# Residue replacements in a minibinder against a phosphotransferase EIIB protein

The target was a phosphotransferase system EIIB component type 2/3 domain-containing protein from Erysipelotrichaceae.

Target sequence: MKKIILLCIHGMSAHLIAQKLQEALPETEIISMGIEQLAINDEISQILLAPQIRYCENELKNTYPNILIQVISMDNYASMDVMGIIEECKI

Starting binder sequence: PSYEEILKRYEELKKEVEGYPEYAKELMKVIEKMKKVVEKGESEEEMEKVIEEFRELYKKVKGKVDPEILFKMMMLFISLIDAYLEKKKKQ

Here is the predicted structure of the unmutated complex.
């Protein structure tokens, strides 16, 4: 089973987006969490970064070179375009 | 940011858009709808209708409006969604 983290700073909008992603991807586990609570295990295949924390991309890629790190575009995030996020982030 | 800071950003952006084409003003009208949804404590269904309206209008106007202005609009819109969800959580 594929496990994906949606990483954010703060805000319930990330939880809502994660919920909508989970509904669209019933075979995939979608977990939202704040950057300060980031917990990685061997089952995590991908991390989606909320656009507000896009500055963390390079640090996370260096720290977790075997995990796919991708930033959700501001337009897909602000409009909560779930299918756009899936296509953009190659989920 | 506090709701007071969100309102300040709203008023500043509204003034900045006054000199822009009608498409930018139409996006600001949708942002105003979300502001009213927050202030009136409308249902989540109403909030989601405004999100869908924003998404559809954004598709029509991207590429026609200054990218910096669009970014500010998207950041403001996300902030309003977060404010709504935080308000509803406390109820």
């Amino acid at each position: 089973m594929k496990k994906i983290i949606l990483l954010c700073i703060h805000g319930m909008s990330a939880h809502l987006i994660a919920q909508k992603l989970q509904e669209a991807l019933p075979e995939t586990e979608i977990i939202s969490m704040g950057i300060e609570q980031l917990a990685i295990n061997d089952e995590i295949s991908q991390i989606l970064l909320a656009p507000q924390i896009r500055y963390c991309e390079n640090e996370l890629k260096n720290t977790y070179p075997n995990i796919l790190i991708q930033v959700i575009s501001m337009d897909n995030y602000a409009s909560m375009d779930v299918m756009g996020i899936i296509e953009e982030c190659k989920i | 940011p506090s709701y007071e800071e969100i309102l300040k950003r709203y008023e500043e952006l509204k003034k900045e858009v006054e000199g822009y084409p009608e498409y930018a003003k139409e996006l600001m009208k949708v942002i105003e709808k979300m502001k009213k949804v927050v202030e009136k404590g409308e249902s989540e269904e109403e909030m989601e209708k405004v999100i869908e309206e924003f998404r559809e209008l954004y598709k029509k106007v991207k590429g026609k409006v200054d990218p910096e202005i669009l970014f500010k609009m998207m950041m403001l819109f996300i902030s309003l969604i977060d404010a709504y969800l935080e308000k509803k959580k406390k109820q």

All structures and outcomes below are model predictions, and none was measured in an experiment.

## 1. Glu48Leu

Checked in silico, Glu48Leu looked like a downgrade from the starting binder. The replacement exchanged a negative charge on helix 3 for a hydrophobic side chain. Neither design could be placed reliably on the target, so no contacts explained the result.

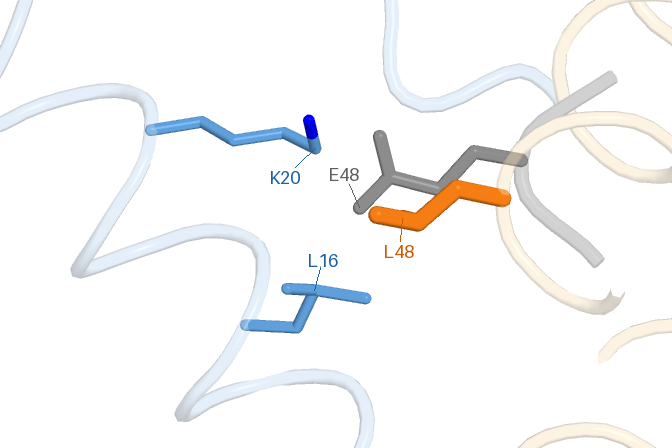
Glu48Leu near target Leu16 and Lys20, with the old side chain in gray, the new one in orange and target residues in blue. Here and below, any dashes link polar atoms that lie close in one sampled model; some don't hold up in repeat predictions, and the text doesn't count them.

## 2. Asp82Lys

When Asp82Lys was put into the starting binder, predicted affinity for the target fell. This charge reversal on helix 4 left the binding mode uncertain, and the loss could not be traced to any interaction.

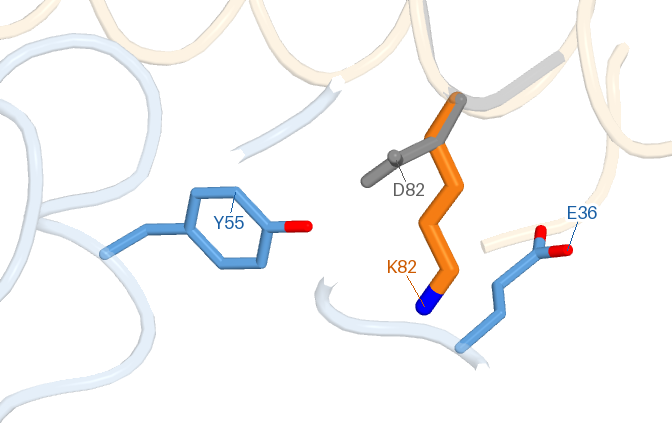
Asp82Lys with target Glu36 and Tyr55, the earlier binder superimposed on the mutant's pose.

## 3. Asp82Thr

With Asp82Thr, predicted affinity worsened relative to the start, again without a dependable pose. Since both a positive and a neutral side chain fared worse, the aspartate's carboxylate may have been useful.

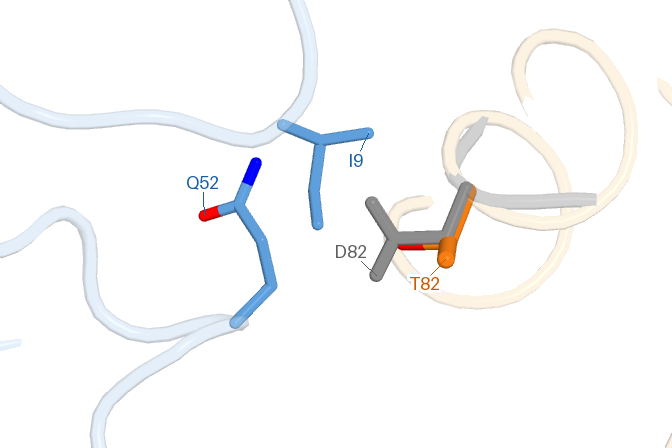
Asp82Thr with target Ile9 and Gln52, the earlier binder superimposed on the mutant's pose.

## 4. Ile81Leu

The computed binding verdict on Ile81Leu was unfavorable. The replacement kept this helix 4 position hydrophobic but moved the side chain's branch point. The still unresolved interface offered no explanation, and the starting binder remained the best design so far.

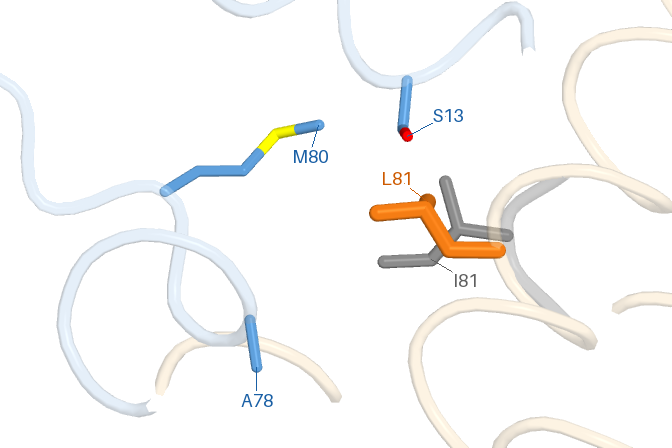
Ile81Leu near target Ser13, Ala78 and Met80.

## 5. Met74Leu

In silico, Met74Leu in the binder looked like an upgrade. A credible pose emerged, with the new leucine on helix 4 resting against target Met74, Asp75 and Ala78. Leucine is less flexible than methionine and may have fitted this helical surface more readily. The replacement was carried forward.

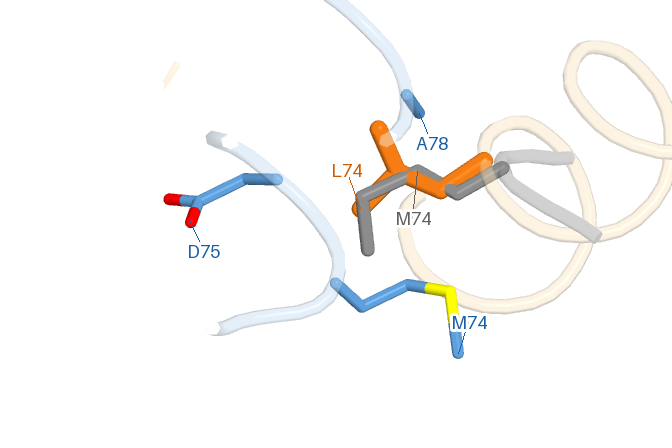
Binder Met74Leu near target Met74, Asp75 and Ala78.

## 6. Arg55Met

When Arg55Met was introduced, predicted affinity fell sharply. On helix 3, the arginine had hydrogen-bonded to the backbone of target Ser79 and lain against target Ser79 and Asp81. Methionine offers neither a hydrogen-bond donor nor a positive charge, which may explain why the mutant lacked a reliable pose.

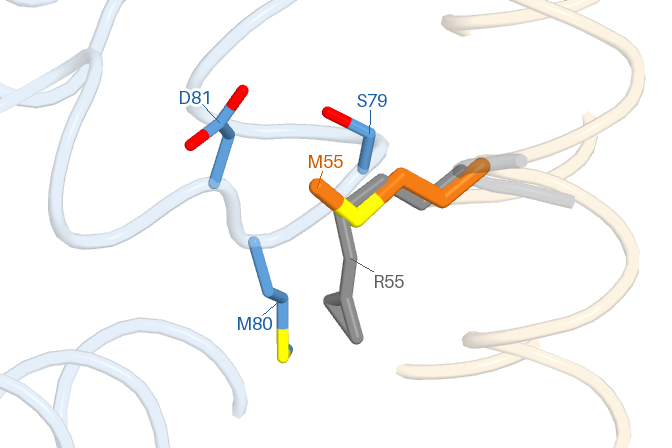
Arg55Met with target Ser79, Met80 and Asp81, the mutant superimposed on the earlier pose.

## 7. Glu48Asp + Phe77Thr

With Glu48Asp + Phe77Thr, modelled affinity worsened greatly. Binder Glu48 had formed a salt bridge with target Lys20, while Phe77 on helix 4 had only grazed target Ala78. The mutant could not be placed with confidence. The shorter aspartate may have fallen short of the lysine, but its effect could not be separated from the loss of the aromatic ring.

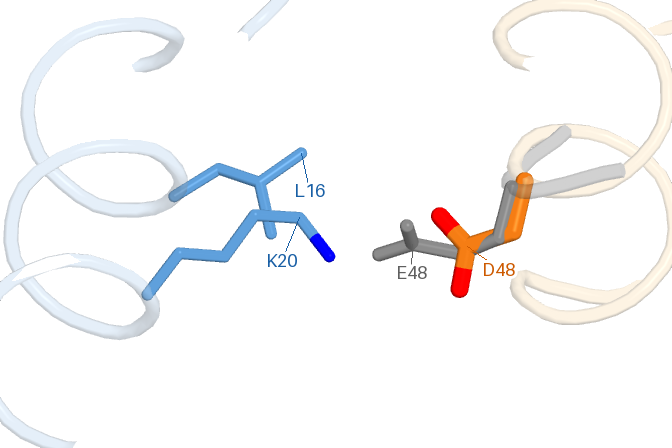
Glu48Asp near target Leu16 and Lys20.

## 8. Lys59Tyr + Lys89Leu

The verdict on Lys59Tyr + Lys89Leu was weaker predicted binding. On helix 3, Lys59 had scarcely reached target Asp81, whereas tyrosine hydrogen-bonded to target Asn76 and Asp81. On helix 4, Leu89 met target Met12 as the lysine had. Binder Phe54, however, lost its packing against target Ser79. That loss, or the removal of two positive charges, may have outweighed the new bonds.

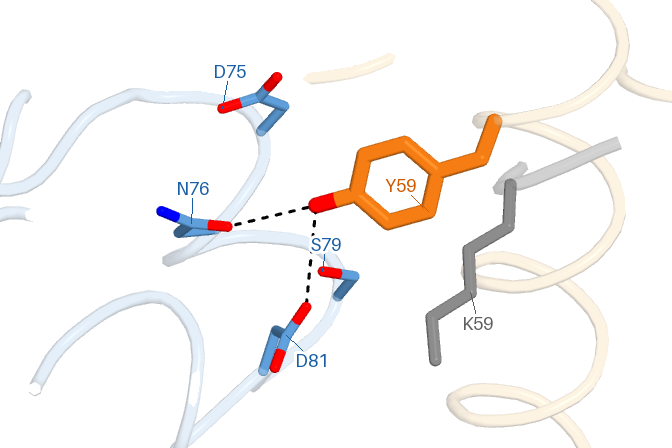
Lys59Tyr near target Asp75, Asn76, Ser79 and Asp81.

## 9. Ile81Arg

Checked computationally, Ile81Arg looked like a major upgrade. Isoleucine had simply packed against target Met80. Arginine kept that contact and added hydrogen bonds to target Ser13 and the backbone of target Tyr77 and Ala78. Its long aliphatic stem apparently stood in for isoleucine while its guanidinium group reached several acceptors. This mutant became the best design so far.

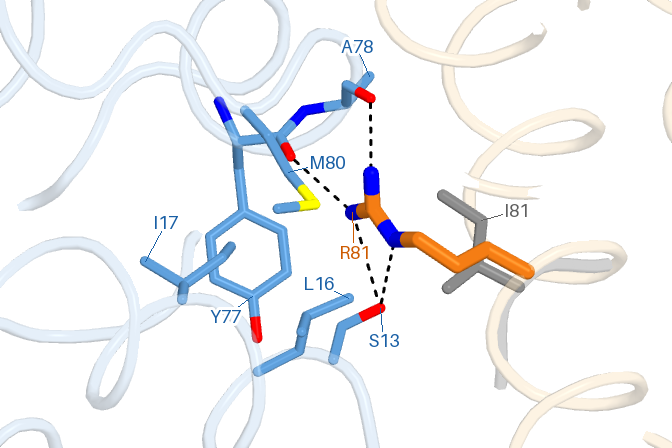
Ile81Arg near target Ser13, Tyr77, Ala78 and Met80.

## 10. Phe54Ala

When Phe54Ala was put into the binder, predicted affinity dropped steeply. The ring on helix 3 had covered target Ser79, whereas alanine made no lasting target contact. The salt bridge from binder Lys62 to target Asp75 also disappeared. New packing by binder Ile51, Phe71 and Met75 did not compensate, suggesting that the ring's bulk helped seat the helix.

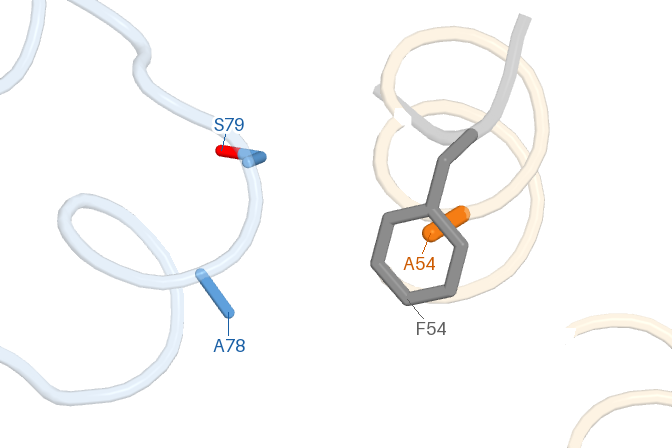
Phe54Ala near target Ala78 and Ser79.

## 11. Ile6Val + Tyr58Leu

With Ile6Val + Tyr58Leu, predicted affinity improved. Position 6 on helix 1 made no persistent target contact in either form. On helix 3, Leu58 kept the tyrosine's packing against target Asp75 but gave up its hydrogen bond to that residue. The bond thus seemed dispensable, although the contacts did not explain the gain and neither replacement could be credited alone. Both were carried forward.

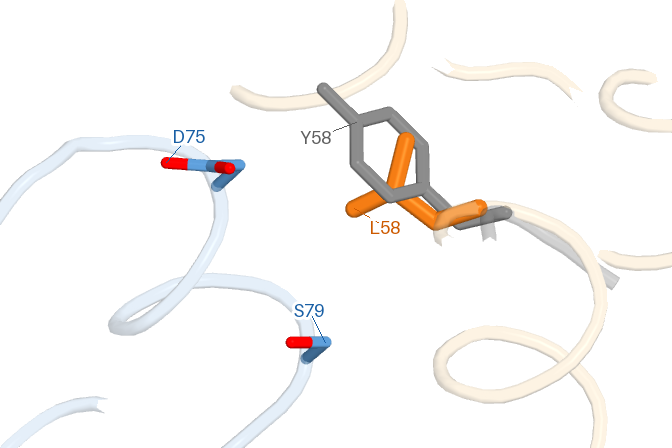
Tyr58Leu near target Asp75 and Ser79.

## 12. Leu85Gly

In silico, Leu85Gly looked like a downgrade. The leucine on helix 4 had nestled against target Met12 and Leu16, whereas glycine merely brushed Met12. Binder Met47 and Tyr84 gained contact with that methionine, and binder Lys89 lost it. Poorer coverage of this hydrophobic patch probably contributed, as may glycine's tendency to destabilize helices.

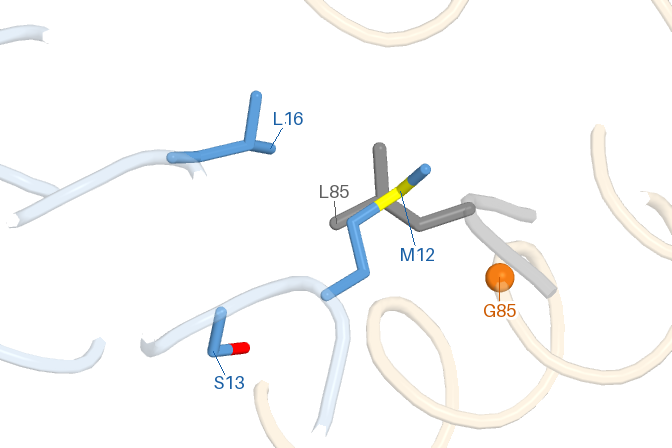
Leu85Gly near target Met12, Ser13 and Leu16.

## 13. Leu74Val + Glu86Asp

When Leu74Val + Glu86Asp was introduced, computed affinity fell substantially. Valine retained contact with target Met74 but lost target Asp75 and Ala78, while binder position 86 stayed at the fringe of target Met12. Elsewhere, binder Phe54 shifted from target Ser79 to Ala78, and binder Arg55 lost its backbone bond to target Met80 and its packing against target Asp81. Valine may have been too short, although it was not tested alone.

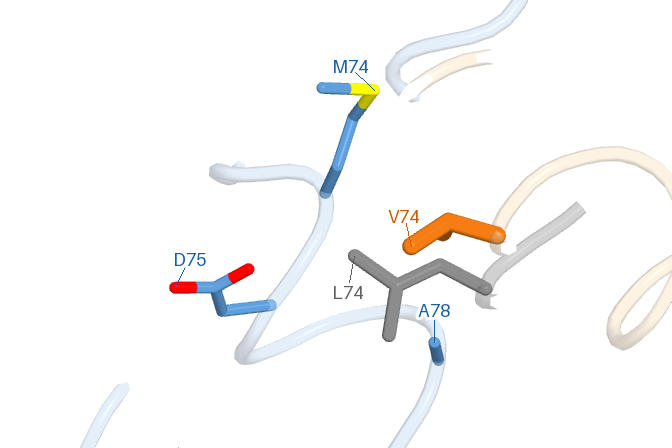
Leu74Val near target Met74, Asp75 and Ala78.

## 14. Glu86Gln

The verdict on Glu86Gln was roughly steady predicted binding. Both side chains on helix 4 only skimmed target Met12, so the charge appeared to matter little here. The replacement was not retained.

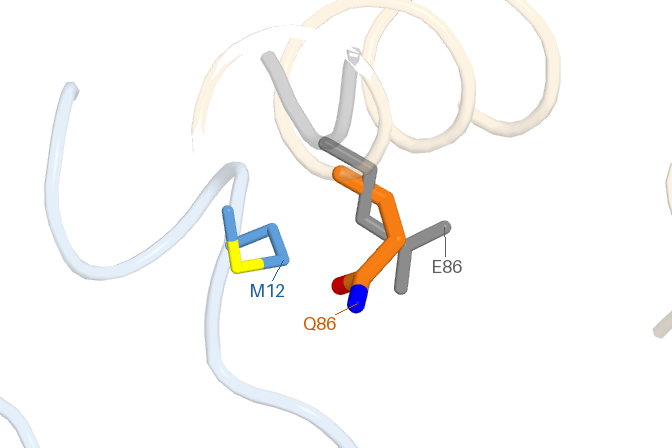
Glu86Gln near target Met12.

## 15. Glu48Ala + Arg81Gln

With Glu48Ala + Arg81Gln, predicted affinity worsened markedly. Alanine abolished the salt bridge to target Lys20. Glutamine kept the backbone hydrogen bond to target Ala78 but lost the arginine's contacts with target Ser13, Tyr77 and Met80. Either loss could have driven the decline, which new packing of binder Leu85 against target Ser13 did not offset.

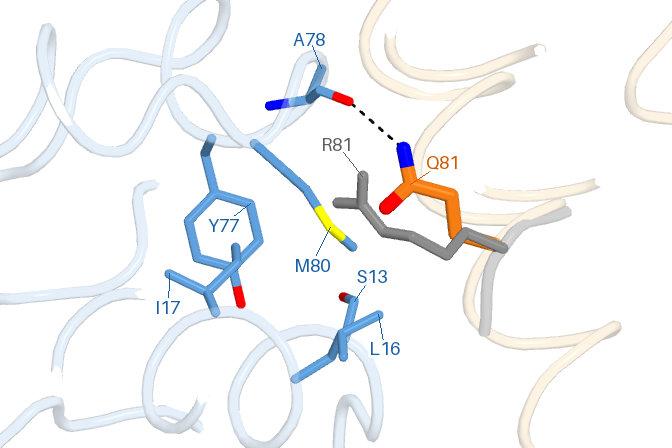
Arg81Gln near target Ser13, Tyr77, Ala78 and Met80.

## 16. Arg81Lys

Checked in silico, Arg81Lys looked like a severe downgrade. Lysine preserved the charge, the backbone bonds to target Tyr77 and Ala78, and the packing against target Met80, and binder Phe77 and Ile78 gained contacts. The hydrogen bond to target Ser13 was lost, however. This suggested that the site depended on the branched guanidinium bridging all three partners, beyond charge alone.

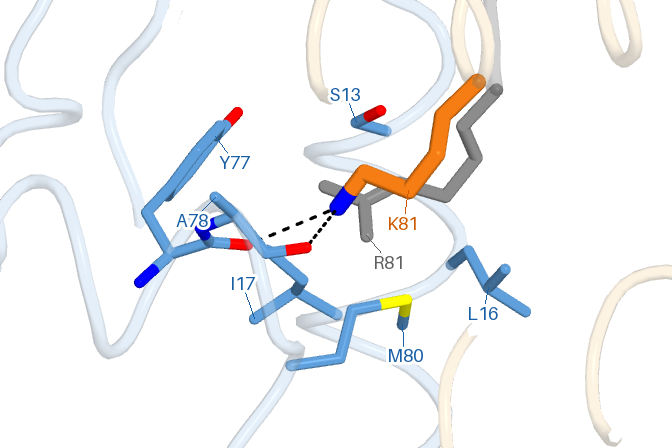
Arg81Lys near target Ser13, Tyr77, Ala78 and Met80.

## 17. Arg81Tyr

When Arg81Tyr was put into the binder, predicted affinity fell sharply, and no trustworthy pose remained. A rigid ring with a single hydroxyl presumably could not reproduce the arginine's bonds to target Ser13, Tyr77 and Ala78.

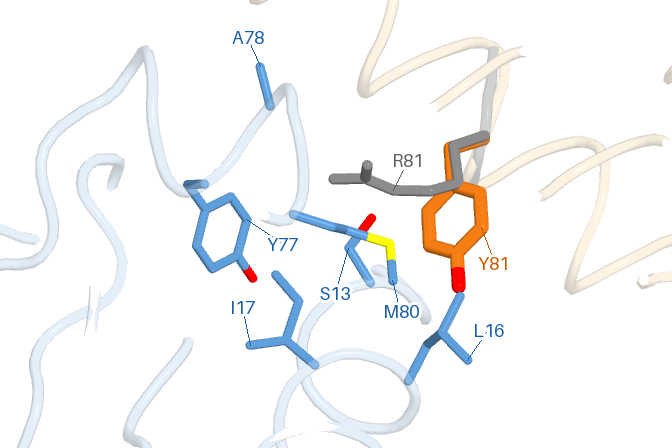
Arg81Tyr with target Ser13, Tyr77, Ala78 and Met80, the mutant superimposed on the earlier pose.

## 18. Lys59Arg

With Lys59Arg, modelled affinity was essentially maintained. In the best design so far, Lys59 formed a salt bridge with target Asp81, and arginine did the same. Either positive side chain seemed adequate, and lysine was kept.

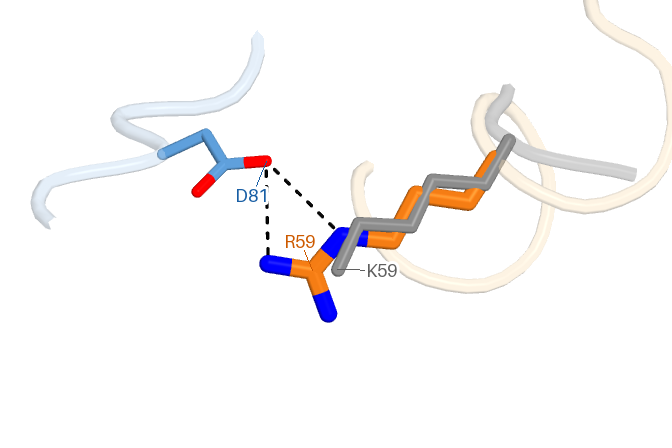
Lys59Arg near target Asp81.

## 19. Arg55Val

The verdict on Arg55Val was much weaker predicted binding. Arginine had hydrogen-bonded to the backbone of target Ser79 and Met80 and packed against target Ser79 and Asp81. Valine contacted only target Met80, and the binder adopted a different pose. As with methionine, hydrophobic character apparently could not substitute for these polar interactions.

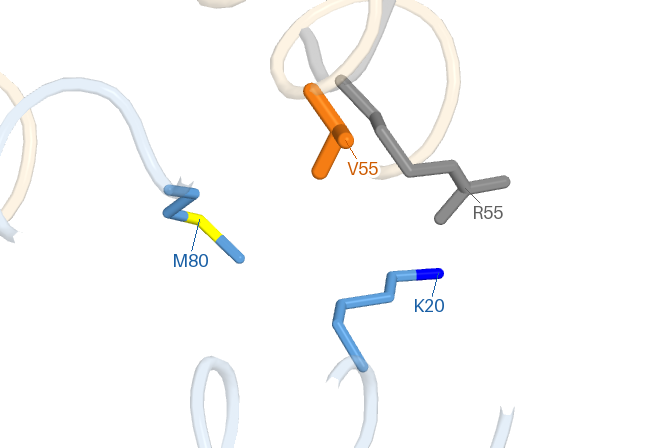
Arg55Val with target Lys20 and Met80, the earlier binder superimposed on the mutant's pose.

## The final design and the target's preferences

The best design overall was mutant 11, which carried Ile6Val + Tyr58Leu + Met74Leu + Ile81Arg. It had a confidently modelled interface and was predicted to bind far better than the start.

Final binder sequence: PSYEEVLKRYEELKKEVEGYPEYAKELMKVIEKMKKVVEKGESEEEMEKVIEEFRELLKKVKGKVDPEILFKMLMLFISLRDAYLEKKKKQ

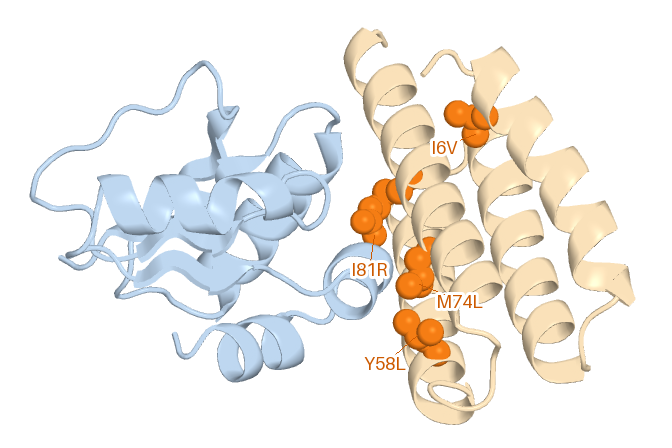
The final complex, with the target in pale blue, the binder in pale orange and side chains that differ from the start as orange spheres.

The predictions favored an interface on binder helices 3 and 4, anchored by two arginines that bonded to the target's backbone. Binder Arg81 linked target Ser13, Tyr77 and Ala78, and even lysine was a poor substitute. Binder Arg55 held target Ser79 and Met80. Around them, the models preferred sizeable hydrophobic side chains on the binder: Leu74 against target Met74, Asp75 and Ala78, Phe54 against target Ser79, and Leu85 against target Met12 and Leu16.

Polar contacts completed the modelled site. Binder Asp82 hydrogen-bonded to target Met12 and Ser13, while binder Glu48, Lys59 and Lys62 paired with target Lys20, Asp81 and Asp75, respectively, although the worth of each salt bridge was not isolated. Binder position 59 also accepted arginine, and position 86 tolerated glutamine. The predictions argued against replacing either anchoring arginine, shrinking the hydrophobic side chains at binder positions 54 and 85 (and probably 74), or removing the acids at binder positions 48 and 82.